# Editing a minibinder against Thermomonospora cutinase

The target is cutinase from Thermomonospora: MRSRTSTLARLVATVTALTGAATGGLVALGAAPASAACSPVEVVAARGTFEPGRLGVIVGDPVFKALQGRFPKKKLSAHPVDYPADASPTSPRKGVQALVKHVTKQARACPKQKFVLVGYSQGAMVVTGALGGAVGGGTKLPKNTHAKIAAILLFGNPNRMAGKSGVAKKFAGRTLDICKKGDPVCGGGTNMAAHLAYRSDADRAARFAAEKIRKR

The starting binder is: MKFKDLLKMSQKEFKKFIEDNYDEFEAIMKDARQRAKDLSDESEKTGGDDELSVKLWRAMNKLIFILFAANANSKKDFKDLKKAYRDNIK

Predicted starting complex, target first:
Amino acid sequence: MRSRTSTLARLVATVTALTGAATGGLVALGAAPASAACSPVEVVAARGTFEPGRLGVIVGDPVFKALQGRFPKKKLSAHPVDYPADASPTSPRKGVQALVKHVTKQARACPKQKFVLVGYSQGAMVVTGALGGAVGGGTKLPKNTHAKIAAILLFGNPNRMAGKSGVAKKFAGRTLDICKKGDPVCGGGTNMAAHLAYRSDADRAARFAAEKIRKR
Amino acid sequence: MKFKDLLKMSQKEFKKFIEDNYDEFEAIMKDARQRAKDLSDESEKTGGDDELSVKLWRAMNKLIFILFAANANSKKDFKDLKKAYRDNIK
């Protein structure tokens, strides 16, 4: 029985969804106003190569939904990393730059906000690169944001093809790196369907992140 | 063989290439993994830069393409993969 999602039509759109954050800069308001933009926790998700959806239909969207089910609605917000997520050689570096810019801005605007970083496939390179990994090209999150990162969730992580987690020791205890059995991108297998099957891991990842959120 | 030659193959030709040249295919995959490791190690040693970042992702993306192409289930999936890779590699 070989029923597969036959479509790499999830590669359908080289969609450069340029949803620039066009919100006008507010004068630095300090930490006083608790607005909808300053939820206690923000999920920052980097989608996979050609993955459709806001946070990504395979990982980011399901993980955010599962995590929302564990907290009051006002606890969580989400931000999709605004980057090409395509096959170009510069795509993950652009993702690192976008992630670093966003989190740095949020950390200033929302001093109490914590972050959950979610990376699937190429998006795992974006997240690990933002934490100092090689694909970042020297761009990385400032040290004063590191304590604000409650959890790091990686799926189908290509760093494993280089024999590495891509995550420095200081982050290891708050990192969950999920590799589906048979996924050739992270596990050395030949089952391409495994690389697309991470939706079923969303609840496990949300449980891990919820634990880290409650402890940090 | 050069990576660009893979992009010219039909799915049938690509599968036959792997069948007829399995040892060469495995050596190509091993070398691609080693190159990705070497670039990652160099970036850690030197603190990284834009050139190393681009080289690393280009190396990994070739490997990912080969793995996906070798396991594509249909001619349409294979063609879509090649088109997506070709249109976005620059």

All structures and binding changes here are computed predictions, not laboratory measurements.

## Helix 4 and its neighbors

Problem: Is predicted binding better after the binder edits R33T+M60Y+L81T, or not?

Solution: It is far worse, so the starting design stays. Binder M60 rests against target M125 and P158, while R33 and L81 contribute little contact. The mutant cannot be placed reliably. Tyrosine may crowd the methionine's site, but no edit is tested alone.

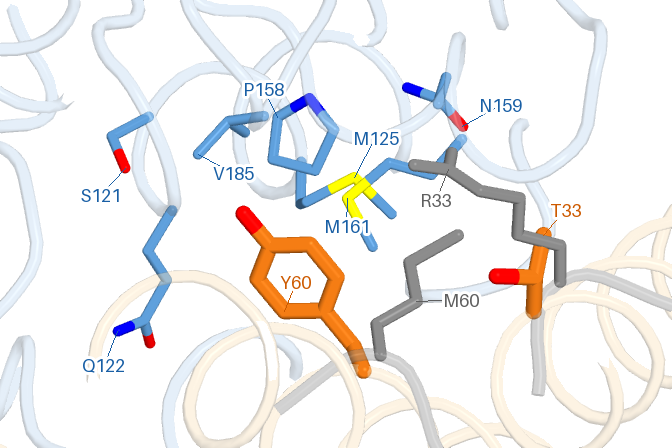
M60Y+R33T laid onto the earlier pose near target M125, P158 and M161, with old side chains gray, new ones orange and target residues blue. Here and below, any dashes link polar atoms that lie close in one sampled model; only those that persist from model to model count as bonds in the text.

Problem: Could L67K boost affinity for the target?

Solution: Yes, a boost is predicted, making this the best design so far. Leucine only leans on target P184. Lysine keeps that contact, reaches target M161 and hydrogen-bonds to the P184 backbone. Its carbon chain probably stands in for leucine while its amine adds a donor.

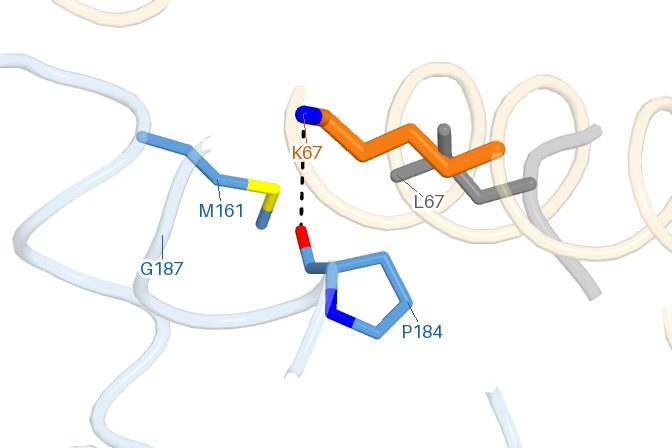
L67K beside target M161, P184 and G187.

Problem: Pick the word for W57Y+N71E+K76E: stronger binding, or weaker?

Solution: Much weaker in the prediction, and the mutant is dropped. Binder W57 nestles among target P89, P92, Q122 and M125, binder N71 meets target T190 and M192, and binder K76 has no regular partner. Afterward, no dependable binding position emerges. Losing tryptophan's broad ring is one plausible cause.

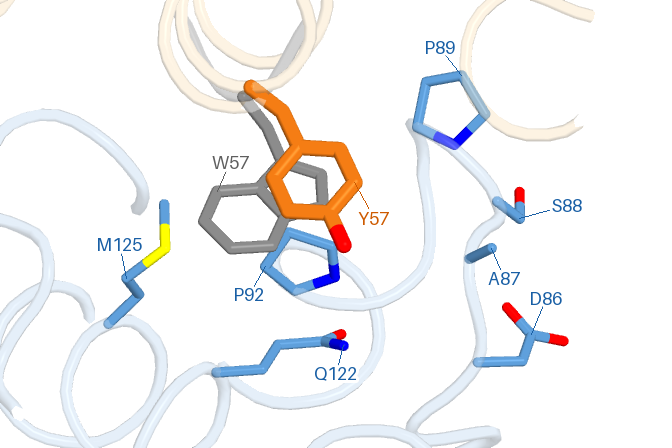
W57Y among target P89, P92, Q122 and M125.

Problem: Give a verdict on K37L: tighter, looser or the same?

Solution: Looser, as modelled, so K37 stays. On helix 3, this lysine only grazes target A162 and K164. Leucine settles against A162 and binder N88 gains a hydrogen bond to the target A87 backbone, but binder S40 leaves target K164. These mixed changes do not clearly explain the loss.

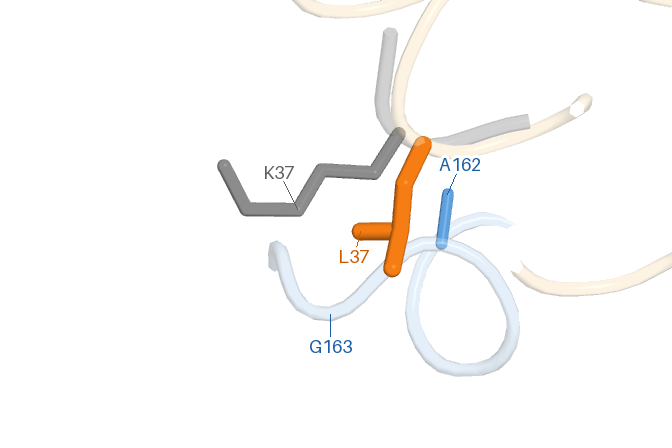
K37L near target A162 and G163.

## Around target A87 to R93

Problem: How does S43H+V54F+D80P change binding?

Solution: It sharply erodes predicted binding and is discarded. Binder S43 lies against target A134, binder V54 skims target P89, T90 and R93, and binder D80 makes no lasting contact. The mutant's placement is uncertain. Larger rings may crowd the interface, or proline may disrupt helix 5.

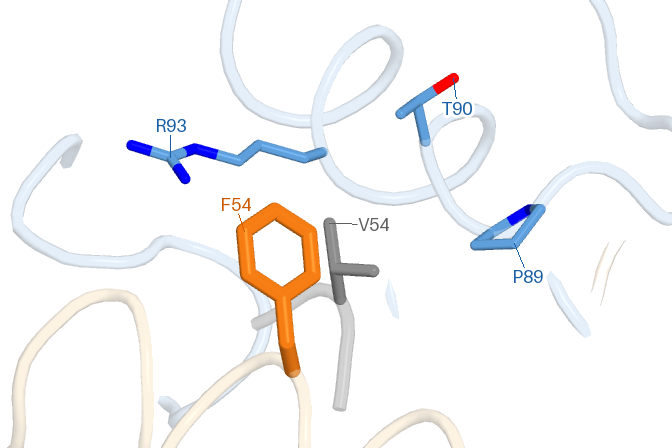
V54F near target P89, T90 and R93.

Problem: Is binding better after V54E, or not?

Solution: Better, by prediction, and V54E joins L67K in the best design so far. Where valine hardly reaches the target, glutamate lies along target P89 and T90 and forms a salt bridge with R93. A flexible, negatively charged side chain appears to suit this positively charged spot.

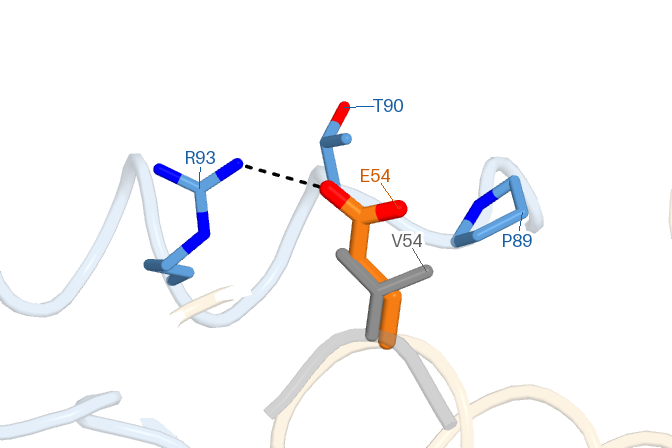
V54E near target P89, T90 and R93.

Problem: Could W57Y alone boost affinity?

Solution: No, it is expected to reduce binding greatly, so W57 stays. Tryptophan hydrogen-bonds to the target S88 backbone and covers target P89, P92, Q122 and M125. With tyrosine, no convincing complex forms. This edit suffices for a large predicted loss, perhaps because one ring fills the site less well than two.

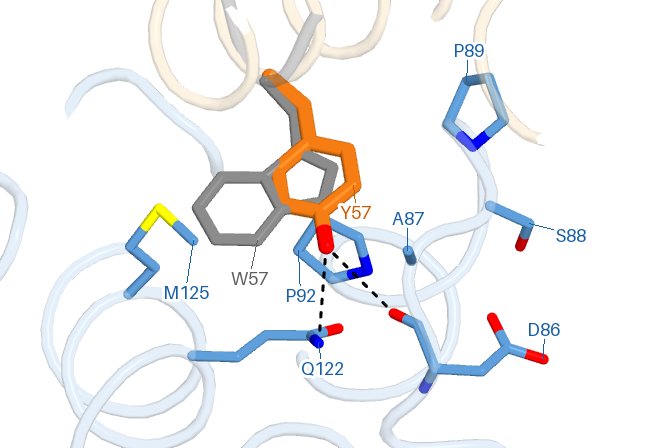
W57Y with target S88, P89, P92, Q122 and M125.

Problem: Is binding stronger or weaker with D49N+D77Q+Y85K?

Solution: Neither: it is computed to be about equal, and the edits are not kept. Binder position 49 brushes target G137 and G138 either way. Binder Q77 gains contact with target M192, while K85 gives up tyrosine's contact with target A87. The changes may cancel, or each may matter little.

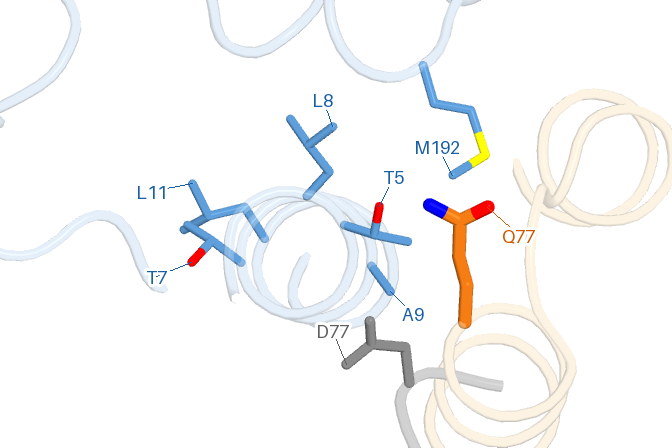
D77Q near target T7, L8 and M192.

Problem: What is your verdict on D50V+A84I+N88S: tighter, looser or the same?

Solution: Tighter, as predicted, and all three edits enter the best design so far. V50 loses aspartate's salt bridge to target R93 but still touches it and reaches target G137. I84 offers target F50 a larger hydrophobic surface than alanine does. S88 rests on target A87, replacing asparagine's hydrogen bond to that backbone.

Elsewhere, binder S43 and G48 gain hydrogen bonds to the backbones of target A134 and G137, respectively, and binder E44 meets A134. Closer packing may explain the gain, but no single edit can take the credit.

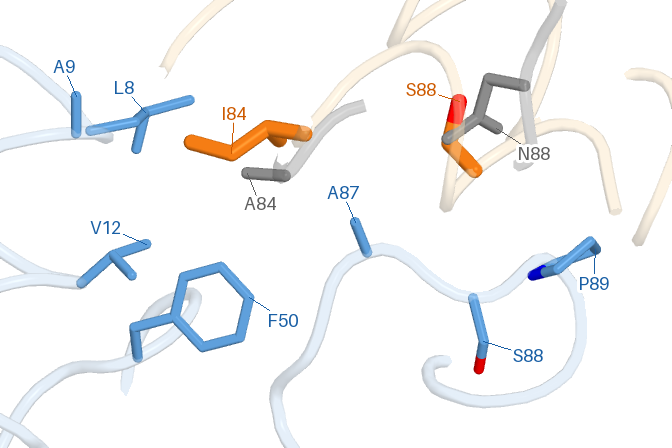
A84I+N88S near target F50, A87 and P89.

Problem: How does W57Y change binding in this updated design?

Solution: It erodes modelled binding severely and is rejected. Tyrosine keeps tryptophan's partners, adds target A87 and S88, and hydrogen-bonds to target Q122 and the D86 backbone. The recently gained contacts of binder S43, E44 and G48 disappear. Local contacts do not explain the drop, a reminder that more partners need not mean a better fit.

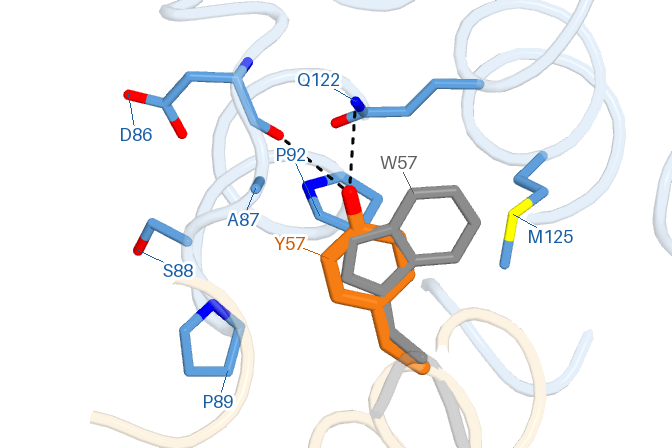
W57Y with target D86, A87, P89 and Q122.

## Around target M161 and P184 to H195

Problem: Is binding better after K67E, or not?

Solution: It is predicted to be worse, so K67 stays. Glutamate still touches target P184 but loses lysine's hydrogen bonds to the target P184 and G187 backbones. Backbone carbonyls need a donor, which may explain why lysine outperforms both glutamate and leucine.

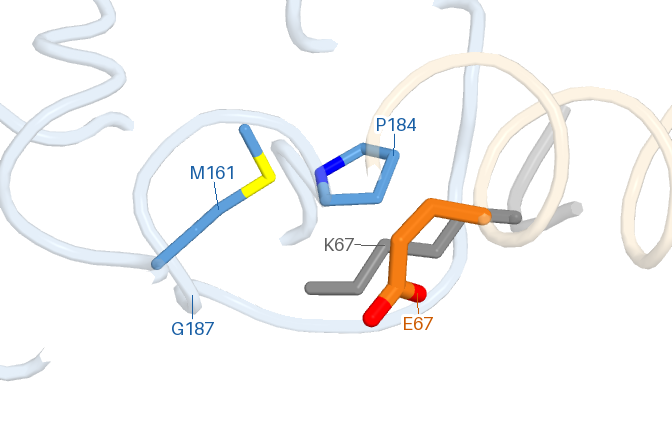
K67E beside target M161, P184 and G187.

Problem: Could F68W raise affinity?

Solution: No, computed binding falls, and F68 is retained. Both rings contact target P184, V185, M192 and H195, but tryptophan loses target L8. The newer contacts of binder S43, E44 and G48 also lapse. The larger ring may fit this largely hydrophobic patch less neatly.

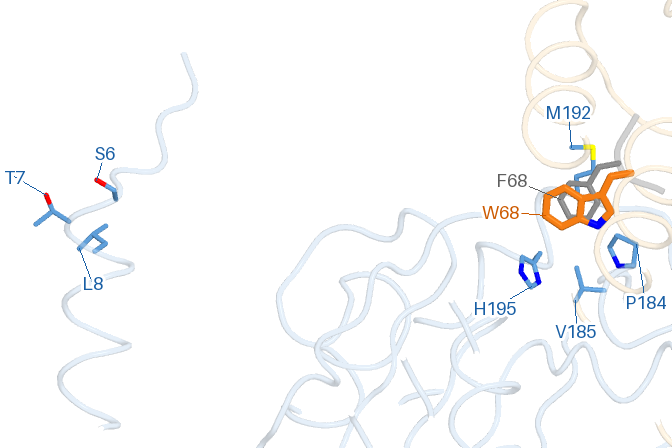
F68W among target L8, P184, V185, M192 and H195.

Problem: Choose a word for binding with I64V+I66L+D80L: stronger or weaker?

Solution: Neither. The prediction is about equal, and the best design so far stands. Valine preserves isoleucine's contact with target M161, binder position 66 remains without a partner, and L80 only just reaches target F50. The newer contacts of binder S43, E44 and G48 vanish here too, suggesting that their loss alone does not explain other mutants' declines.

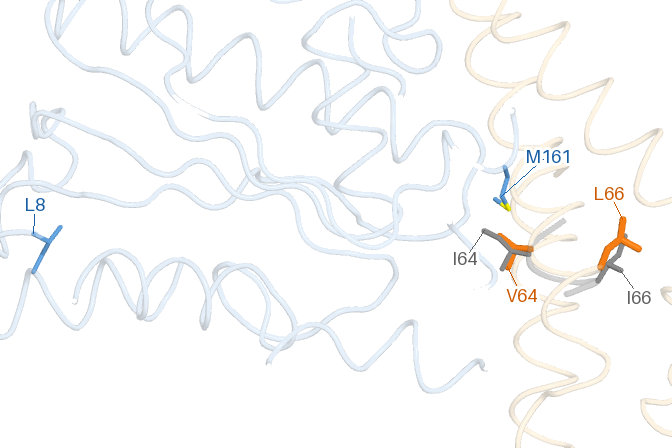
I64V+I66L with target L8 and M161.

## Across the interface, from target R93 to M192

Problem: Tighter, looser or the same with A36Q+K37M+E54M?

Solution: Far looser in the prediction, so none is kept. Beforehand, binder A36 and K37 sit by target A162, and binder E54 touches target P89 and pairs with R93. The mutant has no trustworthy placement. Removing that salt bridge is a reasonable suspect, though the other edits may contribute.

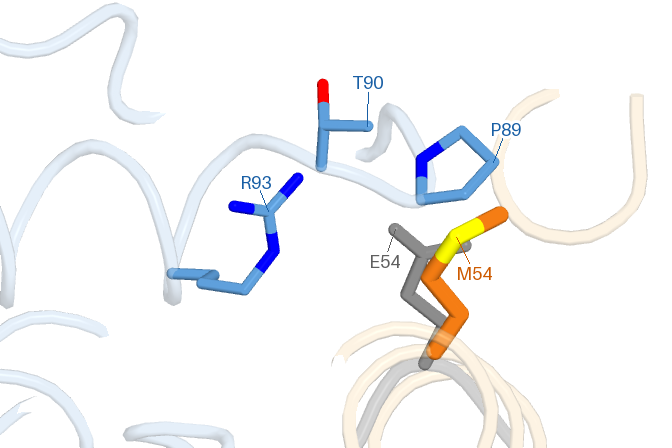
E54M near target P89, T90 and R93.

Problem: Briefly, what does V50Q do to binding?

Solution: It leaves predicted binding about as is, and V50 stays. Glutamine keeps contact with target R93 but loses G137, while binder S40 and E54 regain target K164 and T90, respectively. Position 50 apparently does not require a hydrophobic side chain.

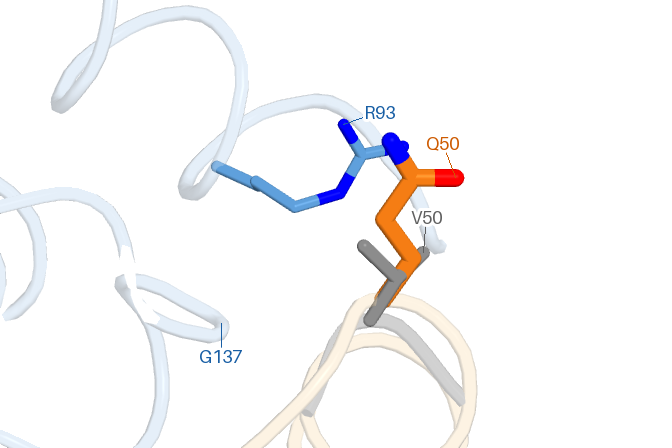
V50Q beside target R93 and G137.

Problem: Is binding better after E44K+F68M+L81A, or not?

Solution: It is worse, as computed, and the mutant is set aside. Reversing the charge at binder position 44 removes its contact with target A134 and its salt bridge to target K164, and binder D41 loses its bridge too. Of phenylalanine's partners, M68 retains only target M192. Binder position 81 has no steady partner either way. Both charge repulsion and lost ring packing could contribute.

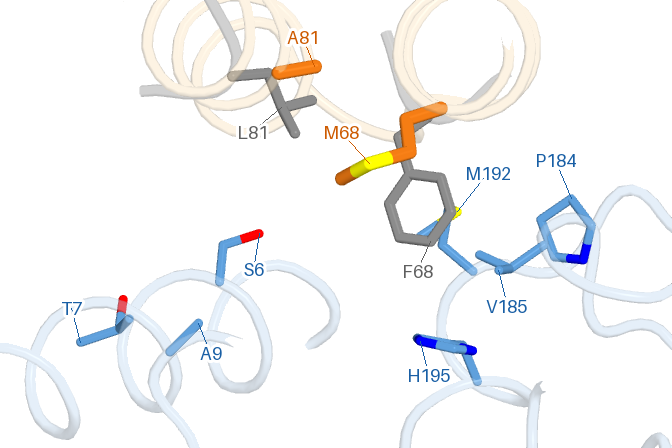
F68M+L81A with target P184, V185, M192 and H195.

## The whole interface

The overall best design carries D50V+V54E+L67K+A84I+N88S. It is predicted to bind far better than the start, with a confidently modelled interface.

Its sequence is: MKFKDLLKMSQKEFKKFIEDNYDEFEAIMKDARQRAKDLSDESEKTGGDVELSEKLWRAMNKLIFIKFAANANSKKDFKDLKKIYRDSIK

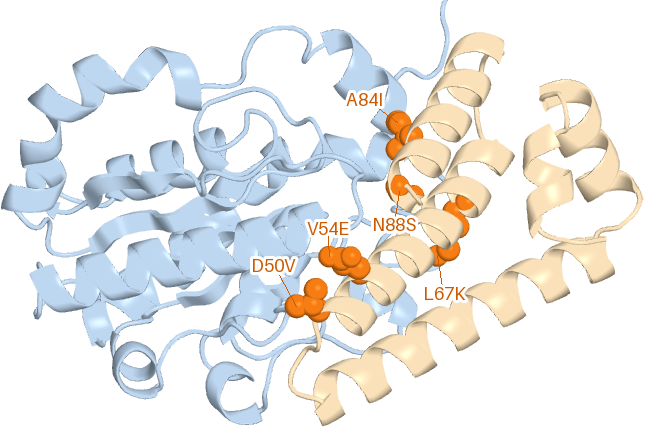
The final complex, with the target pale blue, the binder pale orange and side chains that differ from the start as orange spheres.

The predictions favor an interface carried by binder helix 4. They prefer tryptophan at 57 against target P89, P92, Q122 and M125, and phenylalanine at 68 against target P184, V185, M192 and H195. They also favor an acid at binder position 54 facing target R93, and a long hydrogen-bond donor, lysine, at 67 for the target backbone around P184.

Other features of the favored design are not tested singly: binder M60 against target M125 and P158, acidic D41 and E44 facing target K164, hydrophobic I84 on target F50, and small S88 on target A87. Binder position 50 accepts valine or glutamine.

The predictions argue against tyrosine at 57 above all, and also against tryptophan at 68, glutamate at 67 and leucine at 37. On this target, one aromatic side chain is no safe substitute for another.